The target is the bacterial antitoxin PezA: MNERLKQLRKELNMKQGDFATALSISQGHLSDIENNRKEVSDRVISICSLKFNVNEEWLRTGNGEMFNPMSEDEELDLYVGRISGGADEFKKNLIKTLCKLSEDEWDVLKKIISEMK

Our starting binder is a nanobody: QVQLQESGGGLVQAGDSLRLSCAASGRTDNIGAMGWFRQAPGKEREFVAGISRYLGTTHYADFVKGRFTISRDNVKNTVYLQMNSLKPEDTAVYYCAAAYFAPLFRREEGIAYWGQGTQVTVSS

In silico complex, binder last:
């Protein structure tokens, strides 16, 4: 369970301090959980479900998917948010560049990708 | 923390328009959606409209029926609710809201931060 909570934070691309704030615990408490020094409380699990759409059974047992079902647009927004909120300037600049491409430039990119093996 | 500051509420006549604004400040990096709820006297707080942070996907309550439009200014971290063809039934306190996770914005339990609310009164 503790390792899956850390995995969730990384999937959300959240810093330890920001995730702790969202869970209403101290960063030190979250650090203790992620280093297996403290247990994950039922309150923390409930907040994950209510605030982050986490599948509670996955968090408790590893069974099923990390998130409860979401629409394709919601899923895309999550992945874009993960990159945009992170510290990786290369990934951020890549997304900005892709969004600025013309339709002709997109057509060239599609051909290049389809020829990669 | 995140602070939400609403503006633009007031008293108008039926058929008029109003534009609500909500500016977000503080640690907004983890906000996945923003939008509006409302609470009429004697009723429960209800979802009005939401917009996702990155794709700008919009969702509206059924009672909106195309009369309201939500929009976002990413530079100002501000969301707007353009309310047209206002009816007396639209009289309520309008609350700005923010959620960490856009799919959860429609439920009050999924909201992480609330504004103080702005009164909208539509007289007949």
């Amino acid at each position: 369970m503790n390792e899956r909570l850390k995995q969730l934070r990384k999937e959300l691309n959240m810093k330890q301090g920001d995730f702790a704030t969202a869970l209403s615990i101290s960063q030190g408490h979250l650090s203790d959980i992620e280093n297996n020094r403290k247990e994950v409380s039922d309150r923390v699990i409930s907040i994950c479900s209510l605030k982050f759409n986490v599948n509670e059974e996955w968090l408790r047992t590893g069974n099923g998917e990390m998130f409860n079902p979401m629409s394709e647009d919601e899923e895309l927004d999550l992945y874009v948010g993960r990159i945009s909120g992170g510290a990786d300037e290369f990934k951020k600049n890549l997304i900005k560049t892709l969004c600025k491409l013309s339709e002709d430039e997109w057509d060239v990119l599609k051909k290049i990708i389809s020829e990669m093996k | 923390q995140v602070q939400l500051q609403e503006s633009g509420g007031g008293l108008v006549q039926a058929g008029d328009s109003l534009r609500l604004s909500c500016a977000a400040s503080g640690r907004t990096d983890n906000i996945g959606a923003m939008g509006w709820f409302r609470q009429a006297p004697g009723k429960e707080r209800e979802f009005v409209a939401g917009i996702s942070r990155y794709l700008g996907t919009t969702h509206y309550a059924d009672f909106v029926k195309g009369r309201f439009t939500i929009s976002r200014d990413n530079v100002k971290n501000t969301v707007y609710l353009q309310m047209n063809s206002l009816k007396p039934e639209d009289t309520a306190v309008y609350y700005c809201a923010a959620a960490y996770f856009a799919p959860l914005f429609r439920r009050e339990e999924g909201i992480a931060y609330w504004g103080q609310g702005t009164q909208v009164t539509v007289s007949s």

We number each chain sequentially, without antibody numbering. All the structures and binding effects we discuss are computed, not measured.

The site is mostly helical. The binder's CDR1 meets target Met14 and Asp18, CDR2 lies along the helix bearing Asp77, and CDR3 covers the region around Lys51 and Phe52. Each candidate is made from, and compared with, the best design so far, which we call the parent.

## Candidate 1

We begin in CDR3 with F101I+L104P. Phe101 rests against target Phe52, Asn53, Phe67, Met70 and Leu78, and Leu104 against Lys51, Phe52 and Asn53. Under these substitutions, predicted binding is far better, and both are kept.

Ile101 retains only Phe52 and Asn53, and Pro104 retains Lys51 and Asn53. Binder Tyr100, Pro103 and Thr57 gain contacts, while Glu109 loses a backbone hydrogen bond. Perhaps the smaller residue and the stiff proline seat the loop better, but we cannot divide the credit.

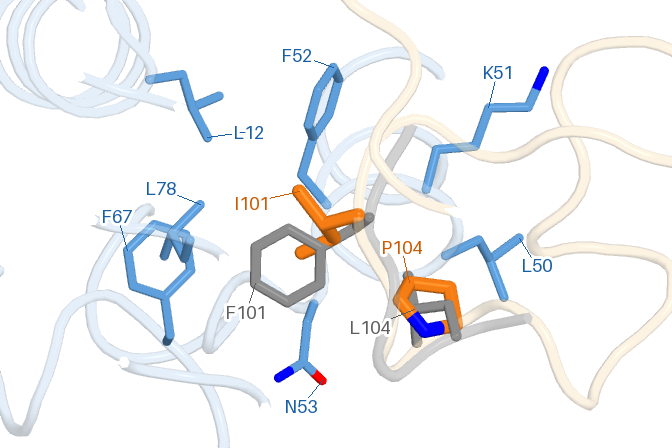
F101I+L104P near Lys51, Phe52 and Asn53, with old side chains gray, new ones orange and target residues blue. In every panel, a dashed line is a polar contact in that particular model; the description keeps to bonds found in a majority of the models.

## Candidate 2

Next is N30G+P104L. Asn30, in CDR1, touches target Met14 and hydrogen-bonds to Asp18, while Pro104 lies against Lys51 and Asn53. This variant is predicted to bind far worse.

No reliable bound structure emerges. Both substitutions can loosen a loop, which may explain the loss.

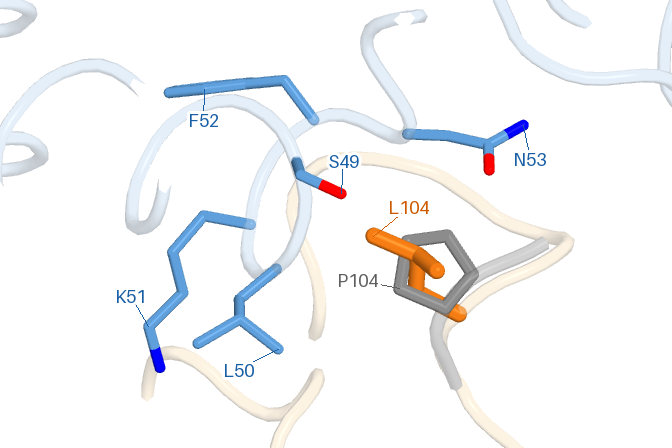
P104L beside target Lys51, Phe52 and Asn53.

## Candidate 3

Now take Y100R+P103M in CDR3. Tyr100 contacts target Ala22, Lys51 and Phe52, and Pro103 contacts Asn53, Met70 and Glu74. Following this pair, we expect the target to be bound far worse than by the parent.

The binder's placement is uncertain. Arginine brings positive charge near Lys51, and methionine lacks proline's rigidity, so either could be responsible.

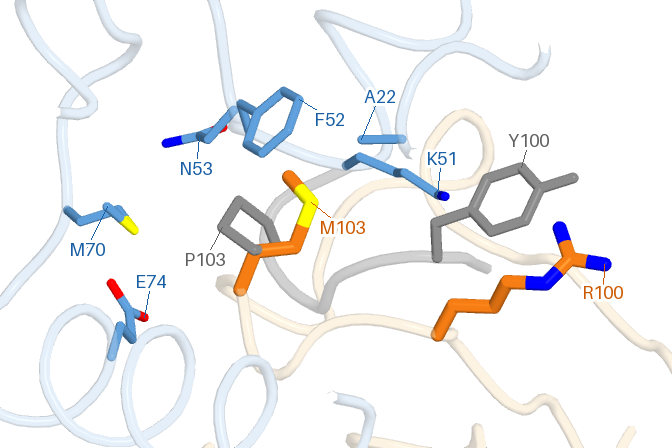
Y100R+P103M among target Ala22, Lys51, Phe52, Met70 and Glu74.

## Candidate 4

We move to CDR2 with Y54S+T57L. Tyr54 lies over target Asp77, Val80 and Gly81, its backbone hydrogen-bonded to Asp77, and Thr57 touches Asp73. Under this pair, modelled binding improves, giving us a new parent.

Ser54 keeps that bond and adds hydrogen bonds to the backbone of Asp77 and Gly81. Leu57 stretches across Asp73, Glu74 and Asp77. Plausibly, serine fits close to the helix while leucine covers the carbon portions of the acidic side chains.

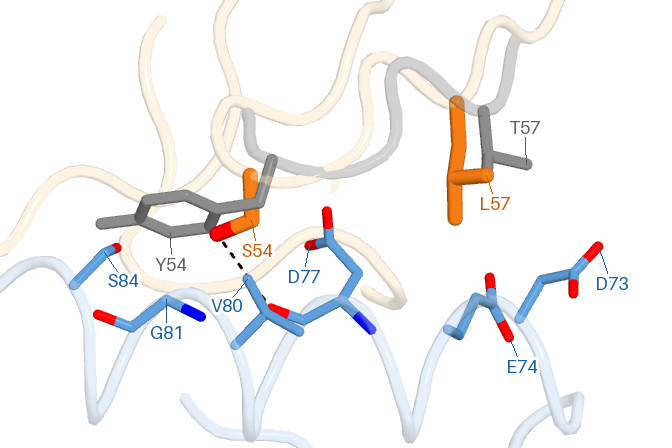
Y54S+T57L along target Asp73, Glu74, Asp77 and Gly81.

## Candidate 5

Here we make I111L, at a CDR3 residue that only grazes target Lys51. The I111L variant is predicted to bind worse.

Leucine grazes Lys51 too, so the contacts offer no explanation. Isoleucine's branching may help shape the loop.

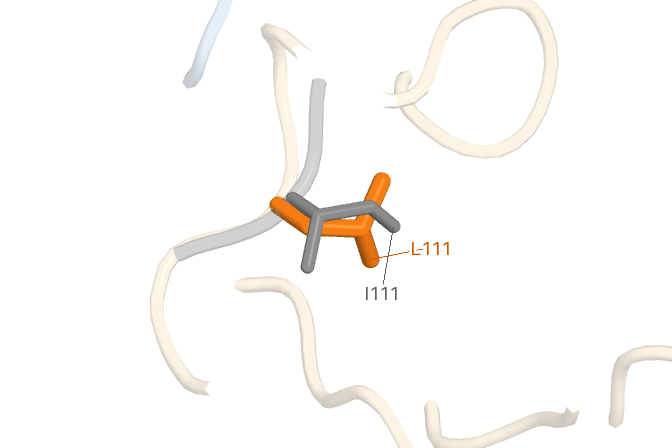
I111L, with no target residue close enough to draw.

## Candidate 6

With N30V, we replace the asparagine that touches target Met14 and hydrogen-bonds to Asp18. Following N30V, the target should be bound about as well as by the parent, which we retain.

Valine simply leans on Asp18. The hydrogen bond appears dispensable, perhaps because water competes for it.

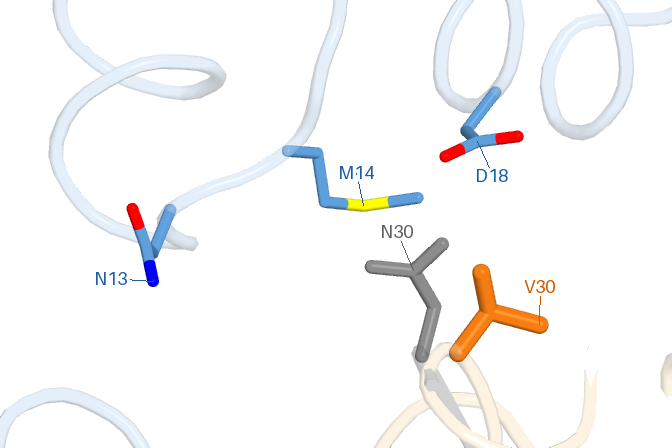
N30V near target Met14 and Asp18.

## Candidate 7

Consider E109Y+I111R in CDR3. Glu109 sits against target Leu50, and Ile111 brushes Lys51. Under these substitutions, computed binding is far worse.

We get no trustworthy picture of the complex. The pair removes a negative charge and adds a positive one near Lys51, which could be unfavorable, as could the added bulk.

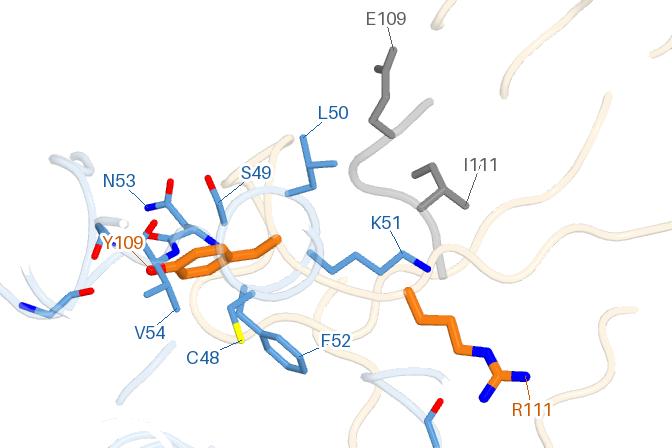
E109Y+I111R laid onto the parent's pose, near target Leu50, Lys51 and Phe52.

## Candidate 8

Next comes N30F+Y113S. Asn30 meets target Met14 and Asp18, while Tyr113, in CDR3, makes slight contact with Thr21. The variant binds worse, by prediction.

Phe30 touches both of asparagine's partners without the hydrogen bond, Ser113 has no stable contact, and binder Pro103 loses Met70. Since valine does without that bond, the ring's bulk or the loss of Tyr113 seems a likelier cause.

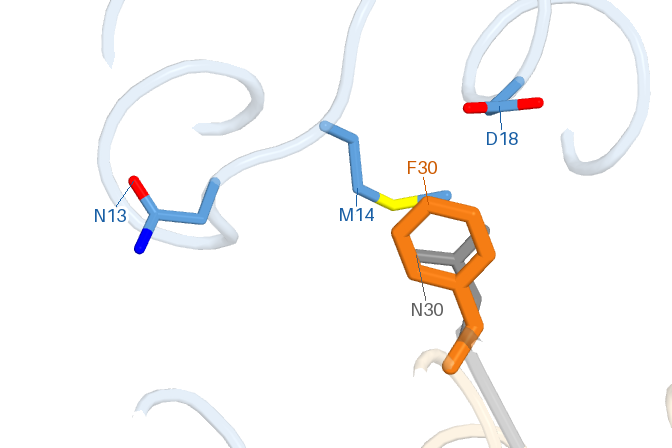
N30F next to target Met14 and Asp18.

## Candidate 9

S54V replaces the serine that hydrogen-bonds to the target backbone at Asp77 and Gly81. Following S54V, we expect weaker binding than with the parent.

Valine keeps its own backbone bond to Asp77 and still touches Val80, but has no hydroxyl for serine's other bonds. Nearby, binder Leu55 gains Asp73 and Leu57 loses Asp77. This suggests that the hydroxyl helps position CDR2.

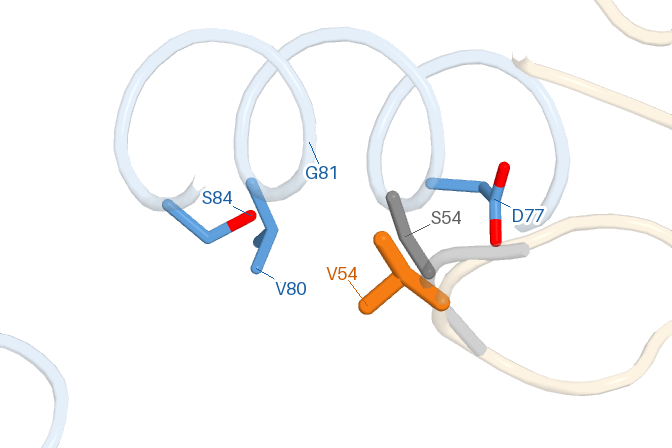
S54V facing target Asp77, Val80 and Gly81.

## Candidate 10

Now we try S52A+Y100W. Ser52, in CDR2, hydrogen-bonds to target Asp77, and Tyr100 lies against Ala22, Lys51 and Phe52. Under this pair, predicted binding falls sharply.

Ala52 hardly reaches Asp77, and binder Leu57 also loses that residue. Trp100 keeps Ala22 and Phe52 but not Lys51. The missing hydroxyl, the larger ring or both may be at fault.

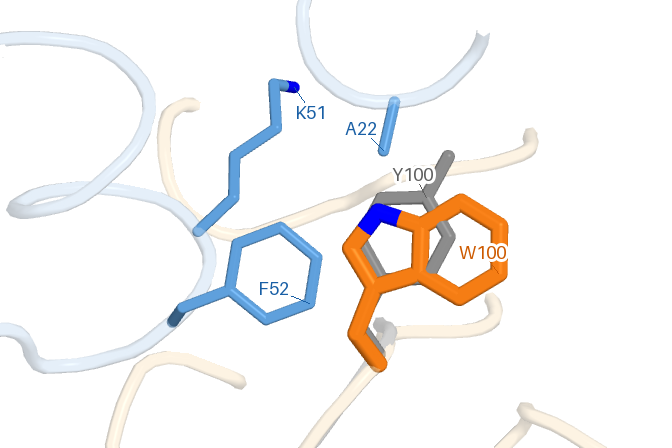
Y100W beside target Ala22, Lys51 and Phe52.

## Candidate 11

In P103E+I111Y, we change the proline touching target Asn53, Met70 and Glu74, along with the isoleucine skimming Lys51. This variant is expected to bind far worse.

No convincing binding mode appears. Glutamate might repel Glu74 and relax the loop, though position 111 is sensitive even to leucine.

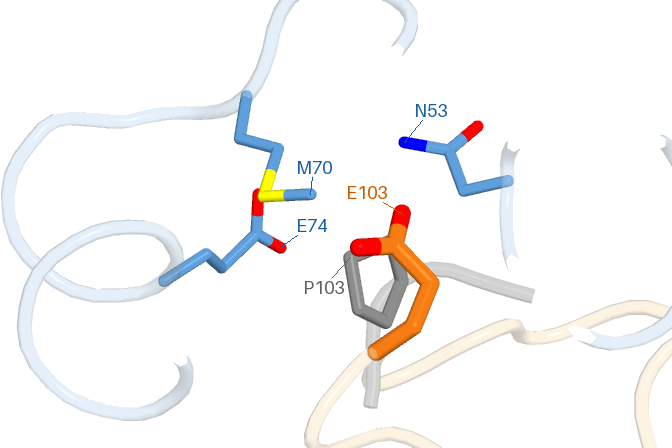
P103E near target Asn53, Met70 and Glu74.

## Candidate 12

We turn to L55W+Y100N. Leu55, in CDR2, rests on target Leu76 and Asp77, with a backbone hydrogen bond to the latter. Tyr100 covers Ala22, Lys51 and Phe52. Following these substitutions, the target is predicted to be bound far worse than by the parent.

The complex cannot be modelled with confidence. Tryptophan may crowd the helix, while asparagine gives up an aromatic surface.

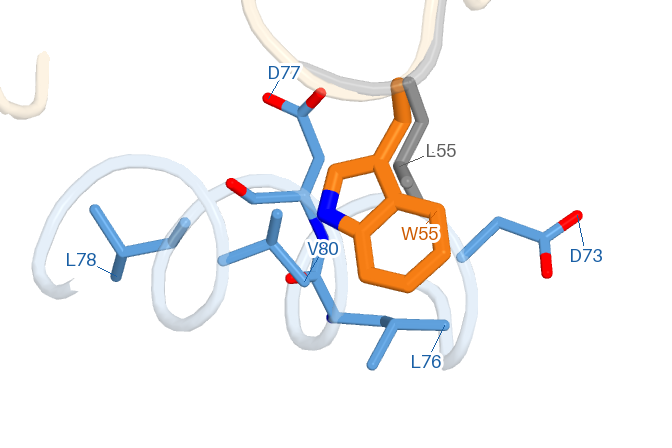
L55W laid onto the parent's pose, by target Leu76, Asp77 and Val80.

## Candidate 13

Take N30Y+S54R. Asn30 hydrogen-bonds to target Asp18, and Ser54 to Asp77 and Gly81. Under this pair, modelled binding is far worse.

Yet new hydrogen bonds form: Tyr30 bonds to the Lys15 backbone as well as Asp18, and Arg54 reaches Ser84. Serine's bonds to the helix backbone disappear, however, and binder Leu57 loses Asp77. The new contacts apparently do not make up for a poorer fit.

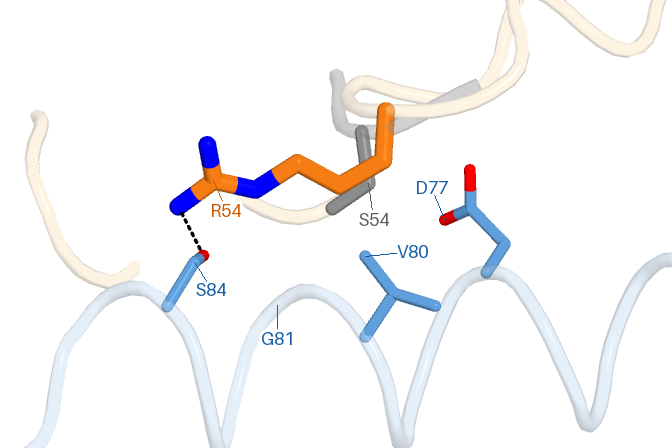
S54R over target Asp77, Gly81 and Ser84.

## Candidate 14

With S54F+L57T, we replace the serine bonded to target Asp77 and Gly81 and the leucine spanning Asp73, Glu74 and Asp77. The variant is predicted to bind worse.

Phe54 lies over Asp77, Val80 and Gly81, much as tyrosine does in the starting design, and Thr57 scarcely meets Asp73. This nearly reverses candidate 4, supporting the serine and leucine as a pair.

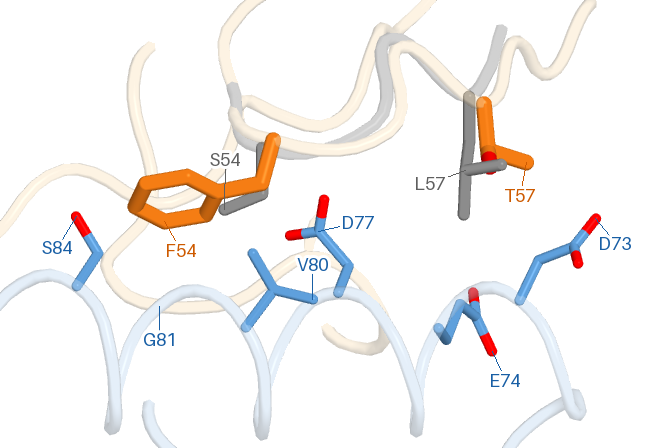
S54F+L57T along target Asp73, Asp77, Val80 and Gly81.

## Candidate 15

A102Y changes a CDR3 alanine that just reaches target Asp77. Following A102Y, we expect the target to be bound better than by the parent, and we keep the substitution.

Tyr102 settles against Glu74, while binder Pro103 loses Asn53. The ring probably covers surface that alanine is too short to use.

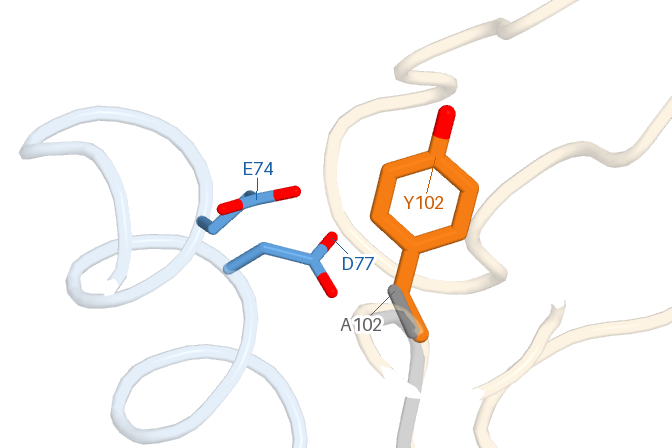
A102Y near target Glu74 and Asp77.

## What PezA asks of a binder

The best design carries Y54S+T57L+F101I+A102Y+L104P: QVQLQESGGGLVQAGDSLRLSCAASGRTDNIGAMGWFRQAPGKEREFVAGISRSLGLTHYADFVKGRFTISRDNVKNTVYLQMNSLKPEDTAVYYCAAAYIYPPFRREEGIAYWGQGTQVTVSS

It is predicted to bind far better than the starting nanobody, with moderate confidence in the modelled interface.

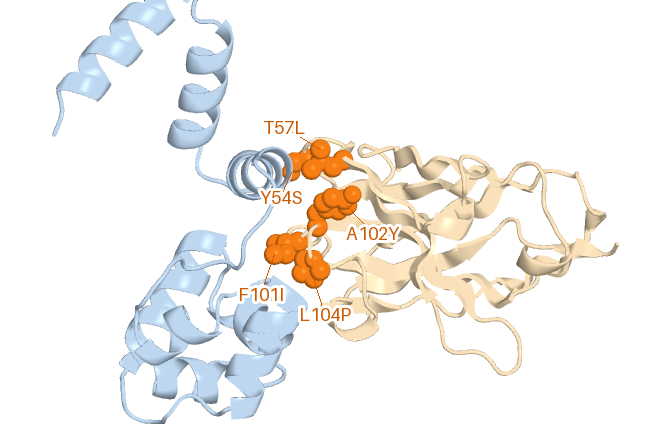
The final complex, with the target pale blue, the binder pale orange and the substituted side chains as orange spheres.

The predictions favor a close fit around target Asp77. In CDR2, that means small hydroxyl side chains at 52 and 54, flanked by leucines at 55 and 57.

In CDR3, they favor Tyr100 and a compact, hydrophobic Ile101 against target Phe52, an aromatic Tyr102 against Glu74, and rigid prolines at 103 and 104. Binder Arg106 also forms a salt bridge with Glu74, as Arg27 does with Asp18, though neither arginine is varied here. Position 30 accepts asparagine or valine.

They argue against losing the hydroxyl at 54 or disturbing Ile111, despite its slight contact. Replacing Tyr100 or either proline, adding a ring at 30, enlarging Leu55 and placing positive charge near target Lys51 also look unfavorable, although that evidence comes only from paired substitutions.